User: The target is ADP-ribose pyrophosphatase from Aquificales: MGNTIKLEKDKWESYFNEWDKKYREGAFGEKEVQIEIVDKELGDQVETFWQPLIGLSYDPKDNDFEVVAEKHDHIIHNPVEVYVEEGENGDLLAIEVVQETGMKHIVLFRNK

The starting nanobody, numbered sequentially along its chain, is: QLQLVESGGGLVQAGGSLRLSCTASGFSHPHGWFRQGPGKEREFVASITRRGGYTYYADSVKGRFTISRDNAKNTLYLQMNSLKSEDTAVYYCATPHDDSFYRYNPEYYGYWGKGTRVTVSS

In silico complex, binder last:
Amino acid sequence: MGNTIKLEKDKWESYFNEWDKKYREGAFGEKEVQIEIVDKELGDQVETFWQPLIGLSYDPKDNDFEVVAEKHDHIIHNPVEVYVEEGENGDLLAIEVVQETGMKHIVLFRNK
Amino acid sequence: QLQLVESGGGLVQAGGSLRLSCTASGFSHPHGWFRQGPGKEREFVASITRRGGYTYYADSVKGRFTISRDNAKNTLYLQMNSLKSEDTAVYYCATPHDDSFYRYNPEYYGYWGKGTRVTVSS
């Protein structure tokens, strides 16, 4: 079972971009990603069903979190809180991203 | 108000090159290029992620076209080399409706430029 950590905003860029680099270098094998959005009014909605993960990043200039899947781009604008659930050796099991609107994006990972 | 303006189209001989540009006004981030040939539906050509780390191409243009961006100018580029007659089309840049979208499907794009015509003569 992984460990859930709240990431401070000044660590978001380095954390995700370094993770993305390691992923692209093969450190975590091949992964699939599923994305769910939790809206206070609408409840849980599946945005993207499991498909191969290409990468992820945070851009502080635009204040955007981006998850790139094989056929789908998911951009989370103006995040205010980020939580990660880590597995062993720096692997990622989940990311929770909360937007300033209160909407939550749950990014789930699994091994391919 | 969001506006996307393409430029750089024209008449070119087969084997030639053109560079298309798309400049956005407002808070738009141009994301990809589509094209529509005579009597055809609008089709995906290329896209690039917001940070420019990943690029995607239709099989018909892979190896010949290169997408890039200049974030300081809020401008998206399409370098088209080794042009063929089947590349004749109106080329559009586009931005998706929402933050979550399937990049290859034009129905997910809500903001389109007026297009720039590319004609490739044999």

Expert: Every structure and outcome here comes from a prediction model, with nothing measured in a lab.

User: What does Phe101His do in the binder's CDR3 loop?

Expert: Predicted affinity falls sharply. Phe101 rests against target Asp73, and its backbone hydrogen-bonds to His72 and Asp73 on a target strand. With histidine, the model cannot place the binder reliably, suggesting that a smaller, polar ring is a poor substitute.

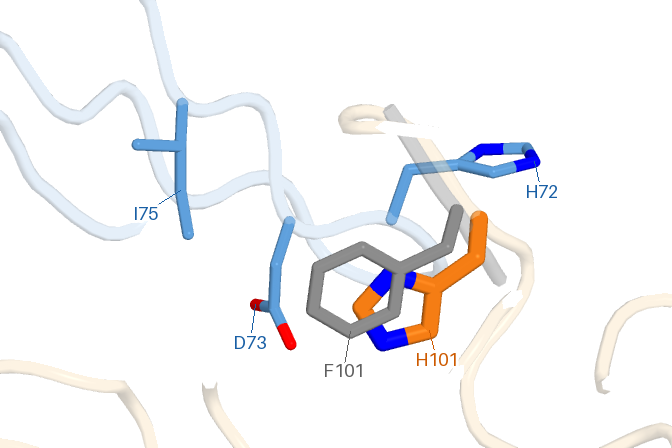
Phe101His is shown with the old side chain gray, the new one orange, and target His72, Asp73 and Ile75 blue. In every panel, a dashed line is a polar contact in that particular model; the text goes by what most predictions agree on, which may be fewer bonds.

User: What about removing that side chain with Phe101Gly?

Expert: The design is less likely to bind, by the model. Its pose is uncertain, but glycine has no ring to lay against target Asp73 and may loosen the loop.

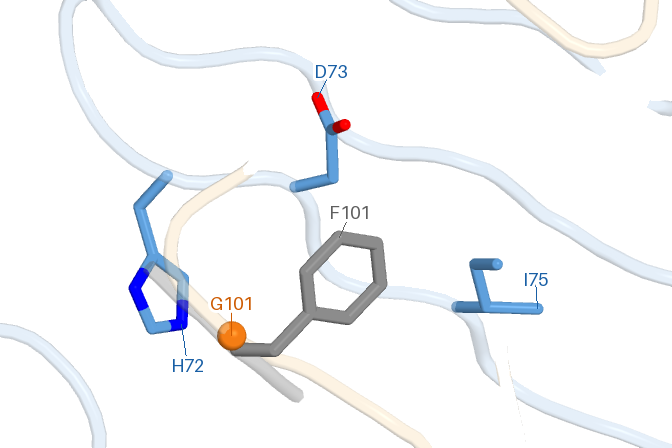
Phe101Gly is shown beside target His72, Asp73 and Ile75.

User: How does Thr49His fare in CDR2?

Expert: It scores far below the parent sequence. Thr49 sits against target Val68, and histidine leaves no dependable pose. Its ring may be too bulky for that space.

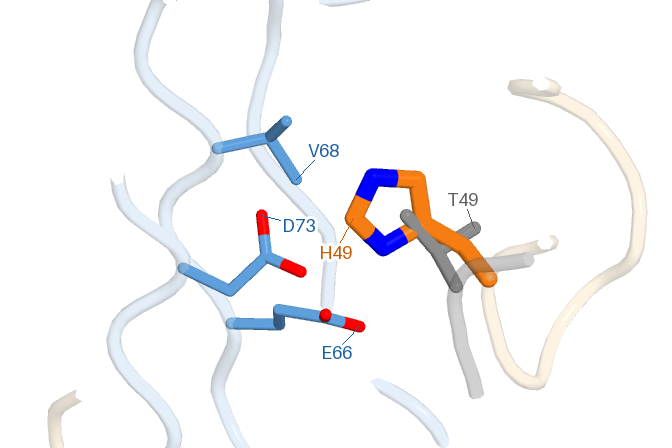
Thr49His is shown near target Glu66, Val68 and Asp73.

User: And Phe101Ile?

Expert: The change is predicted to be strongly deleterious, so the starting design remains the parent sequence. No convincing complex forms, which suggests that a branched hydrophobic side chain cannot replace the flat ring against target Asp73.

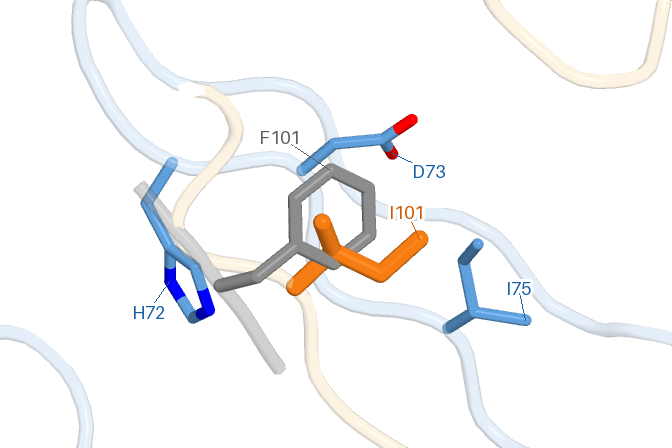
Phe101Ile appears with target His72, Asp73 and Ile75.

User: What happens next door with Tyr102Asp?

Expert: The modelled interface improves, and the change is kept. Tyrosine lies against target Lys71 and His72, whereas aspartate hydrogen-bonds to His72 through its backbone. A small acidic residue may suit the neighbourhood of Lys71, although no salt bridge appears.

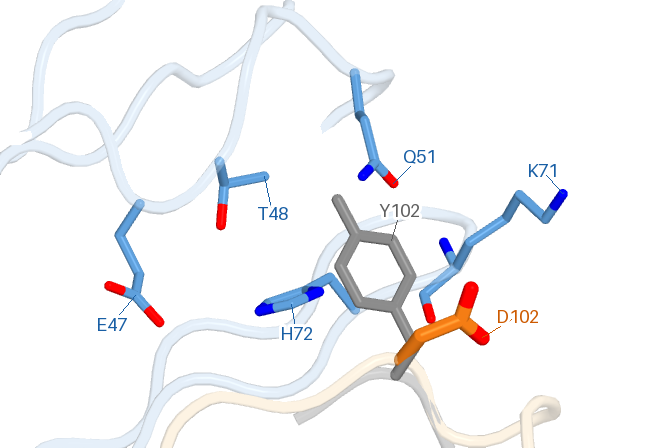
Tyr102Asp is shown with target Glu47, Lys71 and His72.

User: With that in place, what does Asp98Ser do?

Expert: It is predicted to be neutral and is not kept. Neither residue touches the target consistently. The backbone bond from binder Asp102 to target His72 disappears, so that bond may matter little.

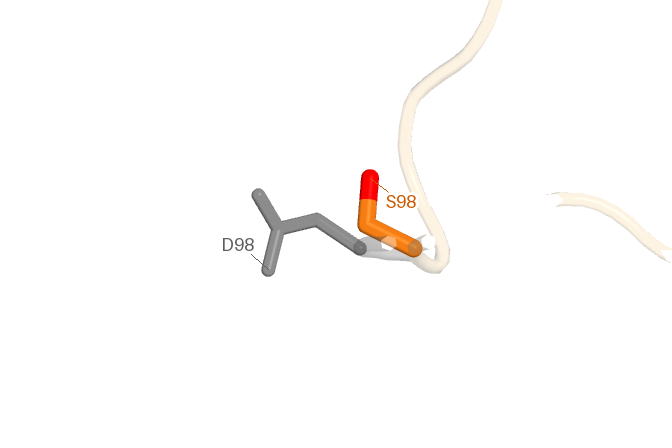
Asp98Ser is shown with no target residue close enough to draw.

User: How about Phe101Met?

Expert: By the model, binding becomes much less likely. The ring contact with target Asp73 is removed, and the binder finds no clear placement. A flexible hydrophobic chain apparently cannot stand in for the ring either.

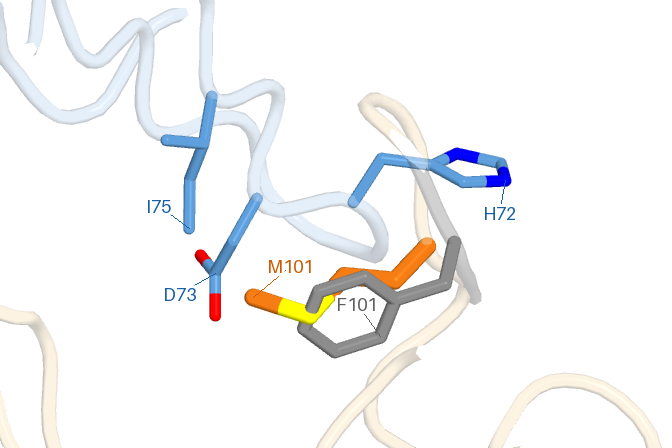
Phe101Met is drawn beside target His72, Asp73 and Ile75.

User: And Phe101Tyr?

Expert: This trial scores about level with the parent sequence, which keeps phenylalanine. Tyrosine preserves the backbone bonds and the contact with target Asp73, and adds a hydrogen bond to that residue. The six-membered aromatic ring seems to be what counts.

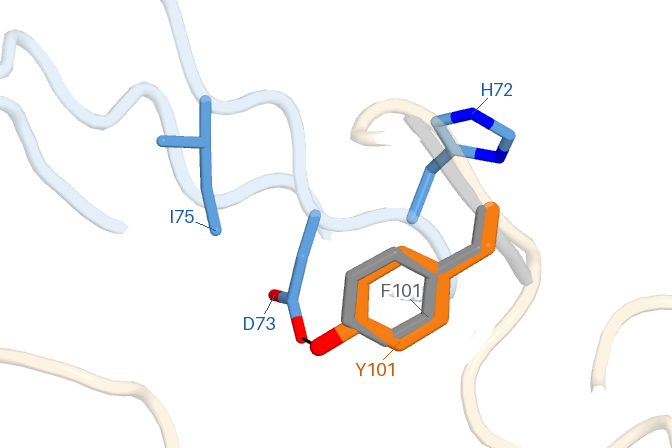
Phe101Tyr is shown alongside target His72, Asp73 and Ile75.

User: What if Phe101Leu and Arg103Phe come together?

Expert: The modelled interface deteriorates severely, leaving no trustworthy pose. Besides losing the ring at 101, the binder loses an arginine that forms a salt bridge with target Asp73 and hydrogen-bonds to the target backbone from Ala69 to His72. This trial cannot divide the blame between the changes.

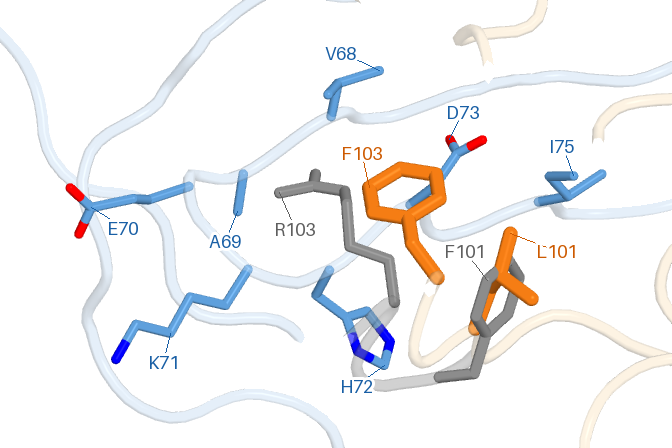
Phe101Leu and Arg103Phe are shown with target Val68 through Asp73 and Ile75.

User: What about Thr49Tyr with Asp99Lys?

Expert: Predicted affinity drops steeply, and the pair is discarded. In the parent sequence, Thr49 touches target Val68, while Asp99 pairs backbones with target Ile75 and hydrogen-bonds to His77. The variant cannot be placed with confidence. Crowding at 49 or charge reversal at 99 could be responsible.

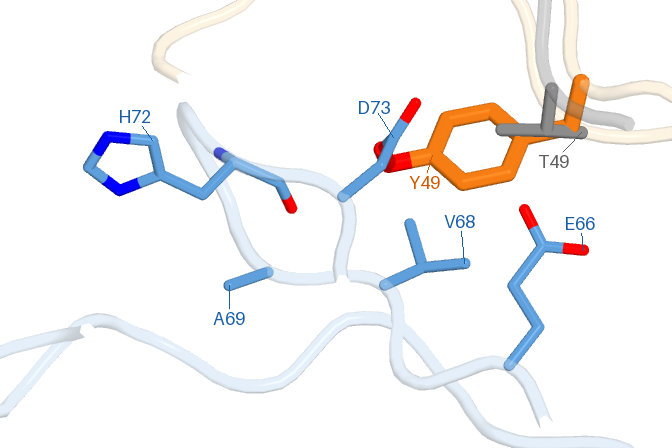
Thr49Tyr is shown near target Glu66, Val68 and Asp73.

User: How does Asp99Thr do alone?

Expert: Predicted affinity is essentially unchanged, so Asp99 stays. Threonine keeps the backbone pairing with target Ile75 and trades contact with His77 for His74. Elsewhere, binder Arg51 gains a salt bridge to target Glu13 and Asp102 loses its bond to target His72, among other shifts that bring no net gain.

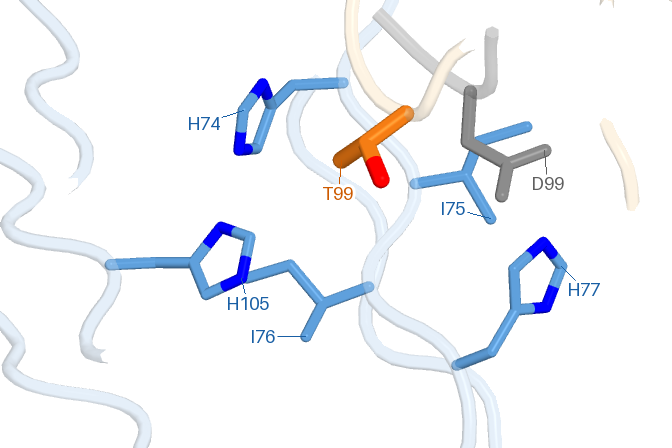
Asp99Thr appears with target His74, Ile75 and His77.

User: Back in CDR2, what does Arg50Lys do?

Expert: It scores above the parent sequence and is carried forward. Lysine retains arginine's salt bridge to target Asp64 and its backbone bond to Glu66, while also bridging to Asp62 and touching Ile75. Its slimmer charged tip may fit this acidic patch better.

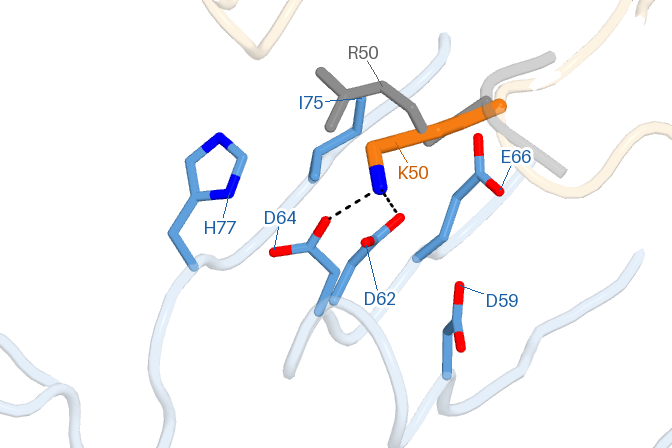
Arg50Lys is shown among target Asp62, Asp64, Glu66 and Ile75.

User: And Arg103Pro?

Expert: Predicted affinity rises, so proline joins the parent sequence. Arginine's hydrogen bonds and its salt bridge to target Asp73 give way to proline nestling against Lys71 and His72. Binder Tyr56 gains a hydrogen bond to the backbone of target Ala69, as does binder Ser100 to target Glu47. Proline may stiffen the loop in a shape worth more than the lost bonds.

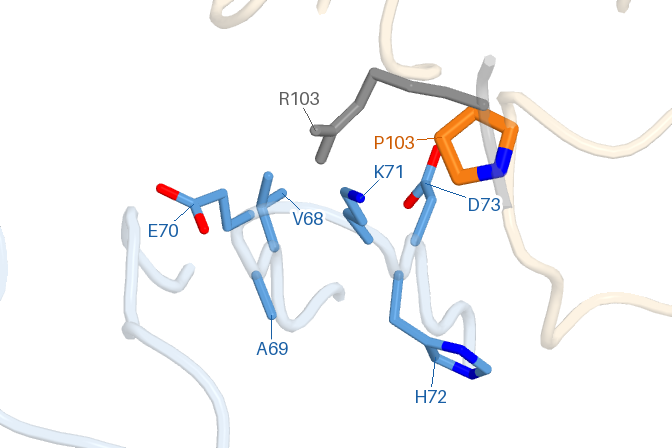
Arg103Pro is drawn with target Ala69, Lys71, His72 and Asp73.

User: What comes of pairing His29Gly in CDR1 with Arg51Ser?

Expert: Together they are predicted to be beneficial, and both are kept. Position 29 makes no lasting target contact before or after. Ser51 retains the backbone bond to target Glu66 and also bonds to it through its hydroxyl. Binder Pro30 now meets target Ile75, and binder Tyr54 gains contacts with target Asp20 and Gly55. Smaller residues may let the loops settle closer, but neither change can be credited alone.

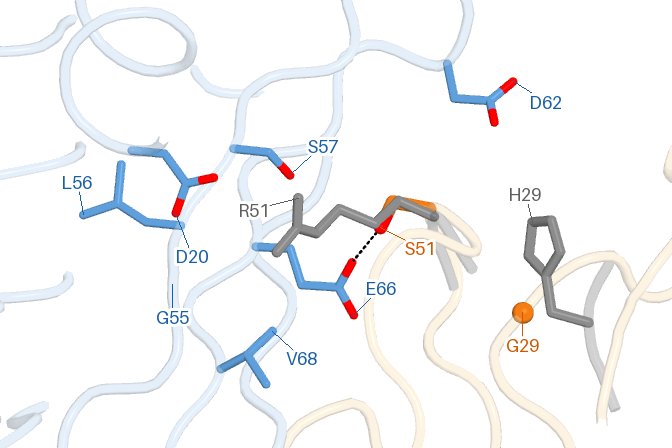
Arg51Ser and His29Gly are shown with target residues including Asp20, Gly55 and Glu66.

User: How does Tyr54Asn compare?

Expert: The modelled interface deteriorates. Tyrosine hydrogen-bonds to Asp20 on a target helix and lies against Arg24, Ile54, Gly55 and Val68. Asparagine bonds to Arg24 and still touches Val68, but seems too small to cover the patch.

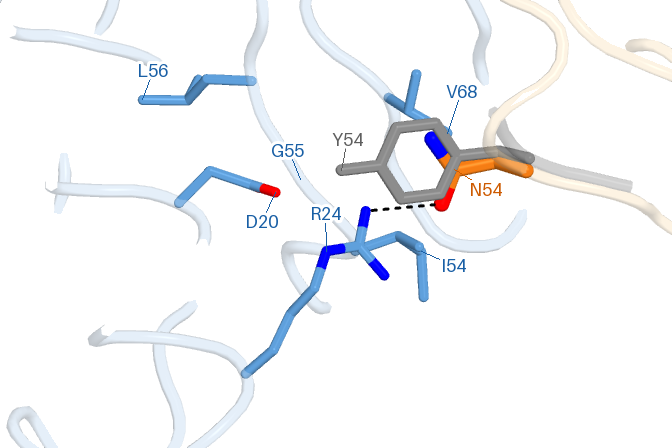
Tyr54Asn appears with target Asp20, Arg24, Ile54 and Val68.

User: And Tyr54Ile?

Expert: It scores below the parent sequence, so tyrosine stays. Isoleucine keeps contact with target Arg24, Ile54 and Val68 but loses Gly55 and the bond to Asp20. The site appears to favor both a broad ring and a far-reaching hydroxyl.

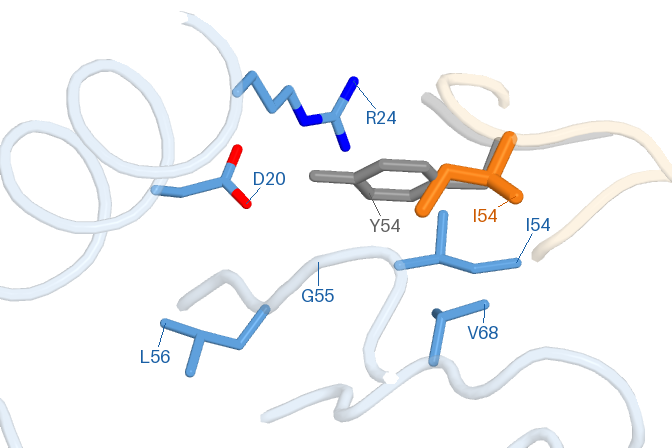
Tyr54Ile is shown near target Asp20, Arg24, Ile54 and Val68.

User: What does Asp99Asn do?

Expert: The change is predicted to be neutral and is not adopted. Asparagine keeps the packing and backbone bond with target Ile75 but loses His77. As with threonine, neither the negative charge nor the His77 contact seems necessary.

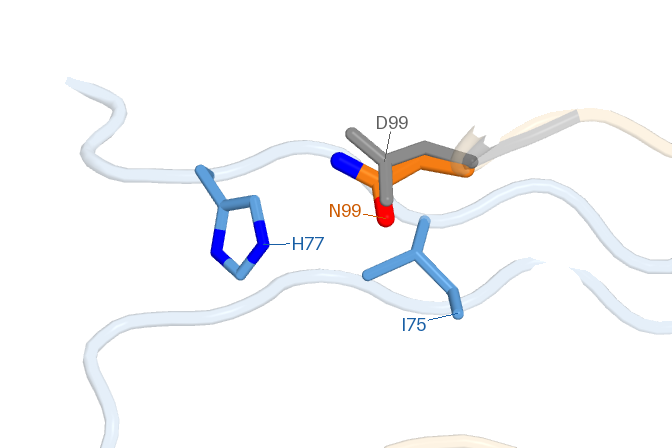
Asp99Asn is shown beside target Ile75 and His77.

User: Which design is best overall, and what does this target want?

Expert: The best design carries His29Gly, Arg50Lys, Arg51Ser, Tyr102Asp and Arg103Pro. It scores far above the start and has a confidently modelled interface.

Its sequence is: QLQLVESGGGLVQAGGSLRLSCTASGFSGPHGWFRQGPGKEREFVASITKSGGYTYYADSVKGRFTISRDNAKNTLYLQMNSLKSEDTAVYYCATPHDDSFDPYNPEYYGYWGKGTRVTVSS

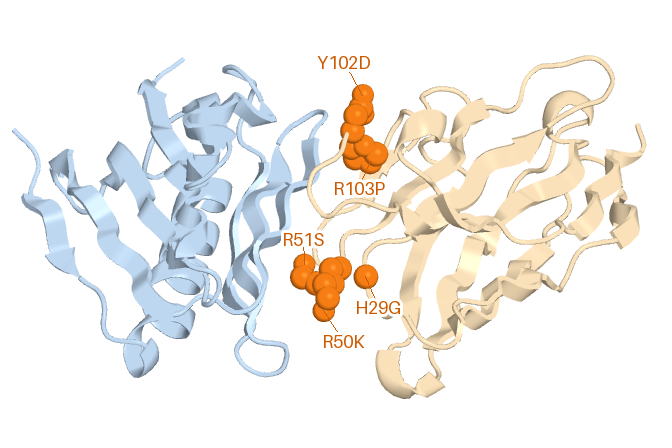
The whole complex is shown with the target pale blue, the binder pale orange and the side chains that differ from the start as orange spheres.

The predictions favor a CDR3 whose backbone pairs with the target strand at Asp73 and Ile75. Binder position 101 needs phenylalanine or tyrosine, among the residues tried, while 99 accepts aspartate, threonine or asparagine. Aspartate at 102 and proline at 103 are preferred beside target Lys71. Binder Ser100, never varied, hydrogen-bonds to target Glu47, His72 and His74.

In CDR2, they favor a compact threonine at 49 against target Val68, lysine at 50 facing target Asp62 and Asp64, and tyrosine at 54 reaching target Asp20. Serine at 51, bonding to target Glu66, is favored in combination with glycine at 29.

They argue against histidine, glycine or aliphatic side chains at 101, bulky rings at 49 and shorter replacements for Tyr54. Lysine at 99 and phenylalanine at 103 remain uncertain, since each appears only in a pair predicted to be deleterious.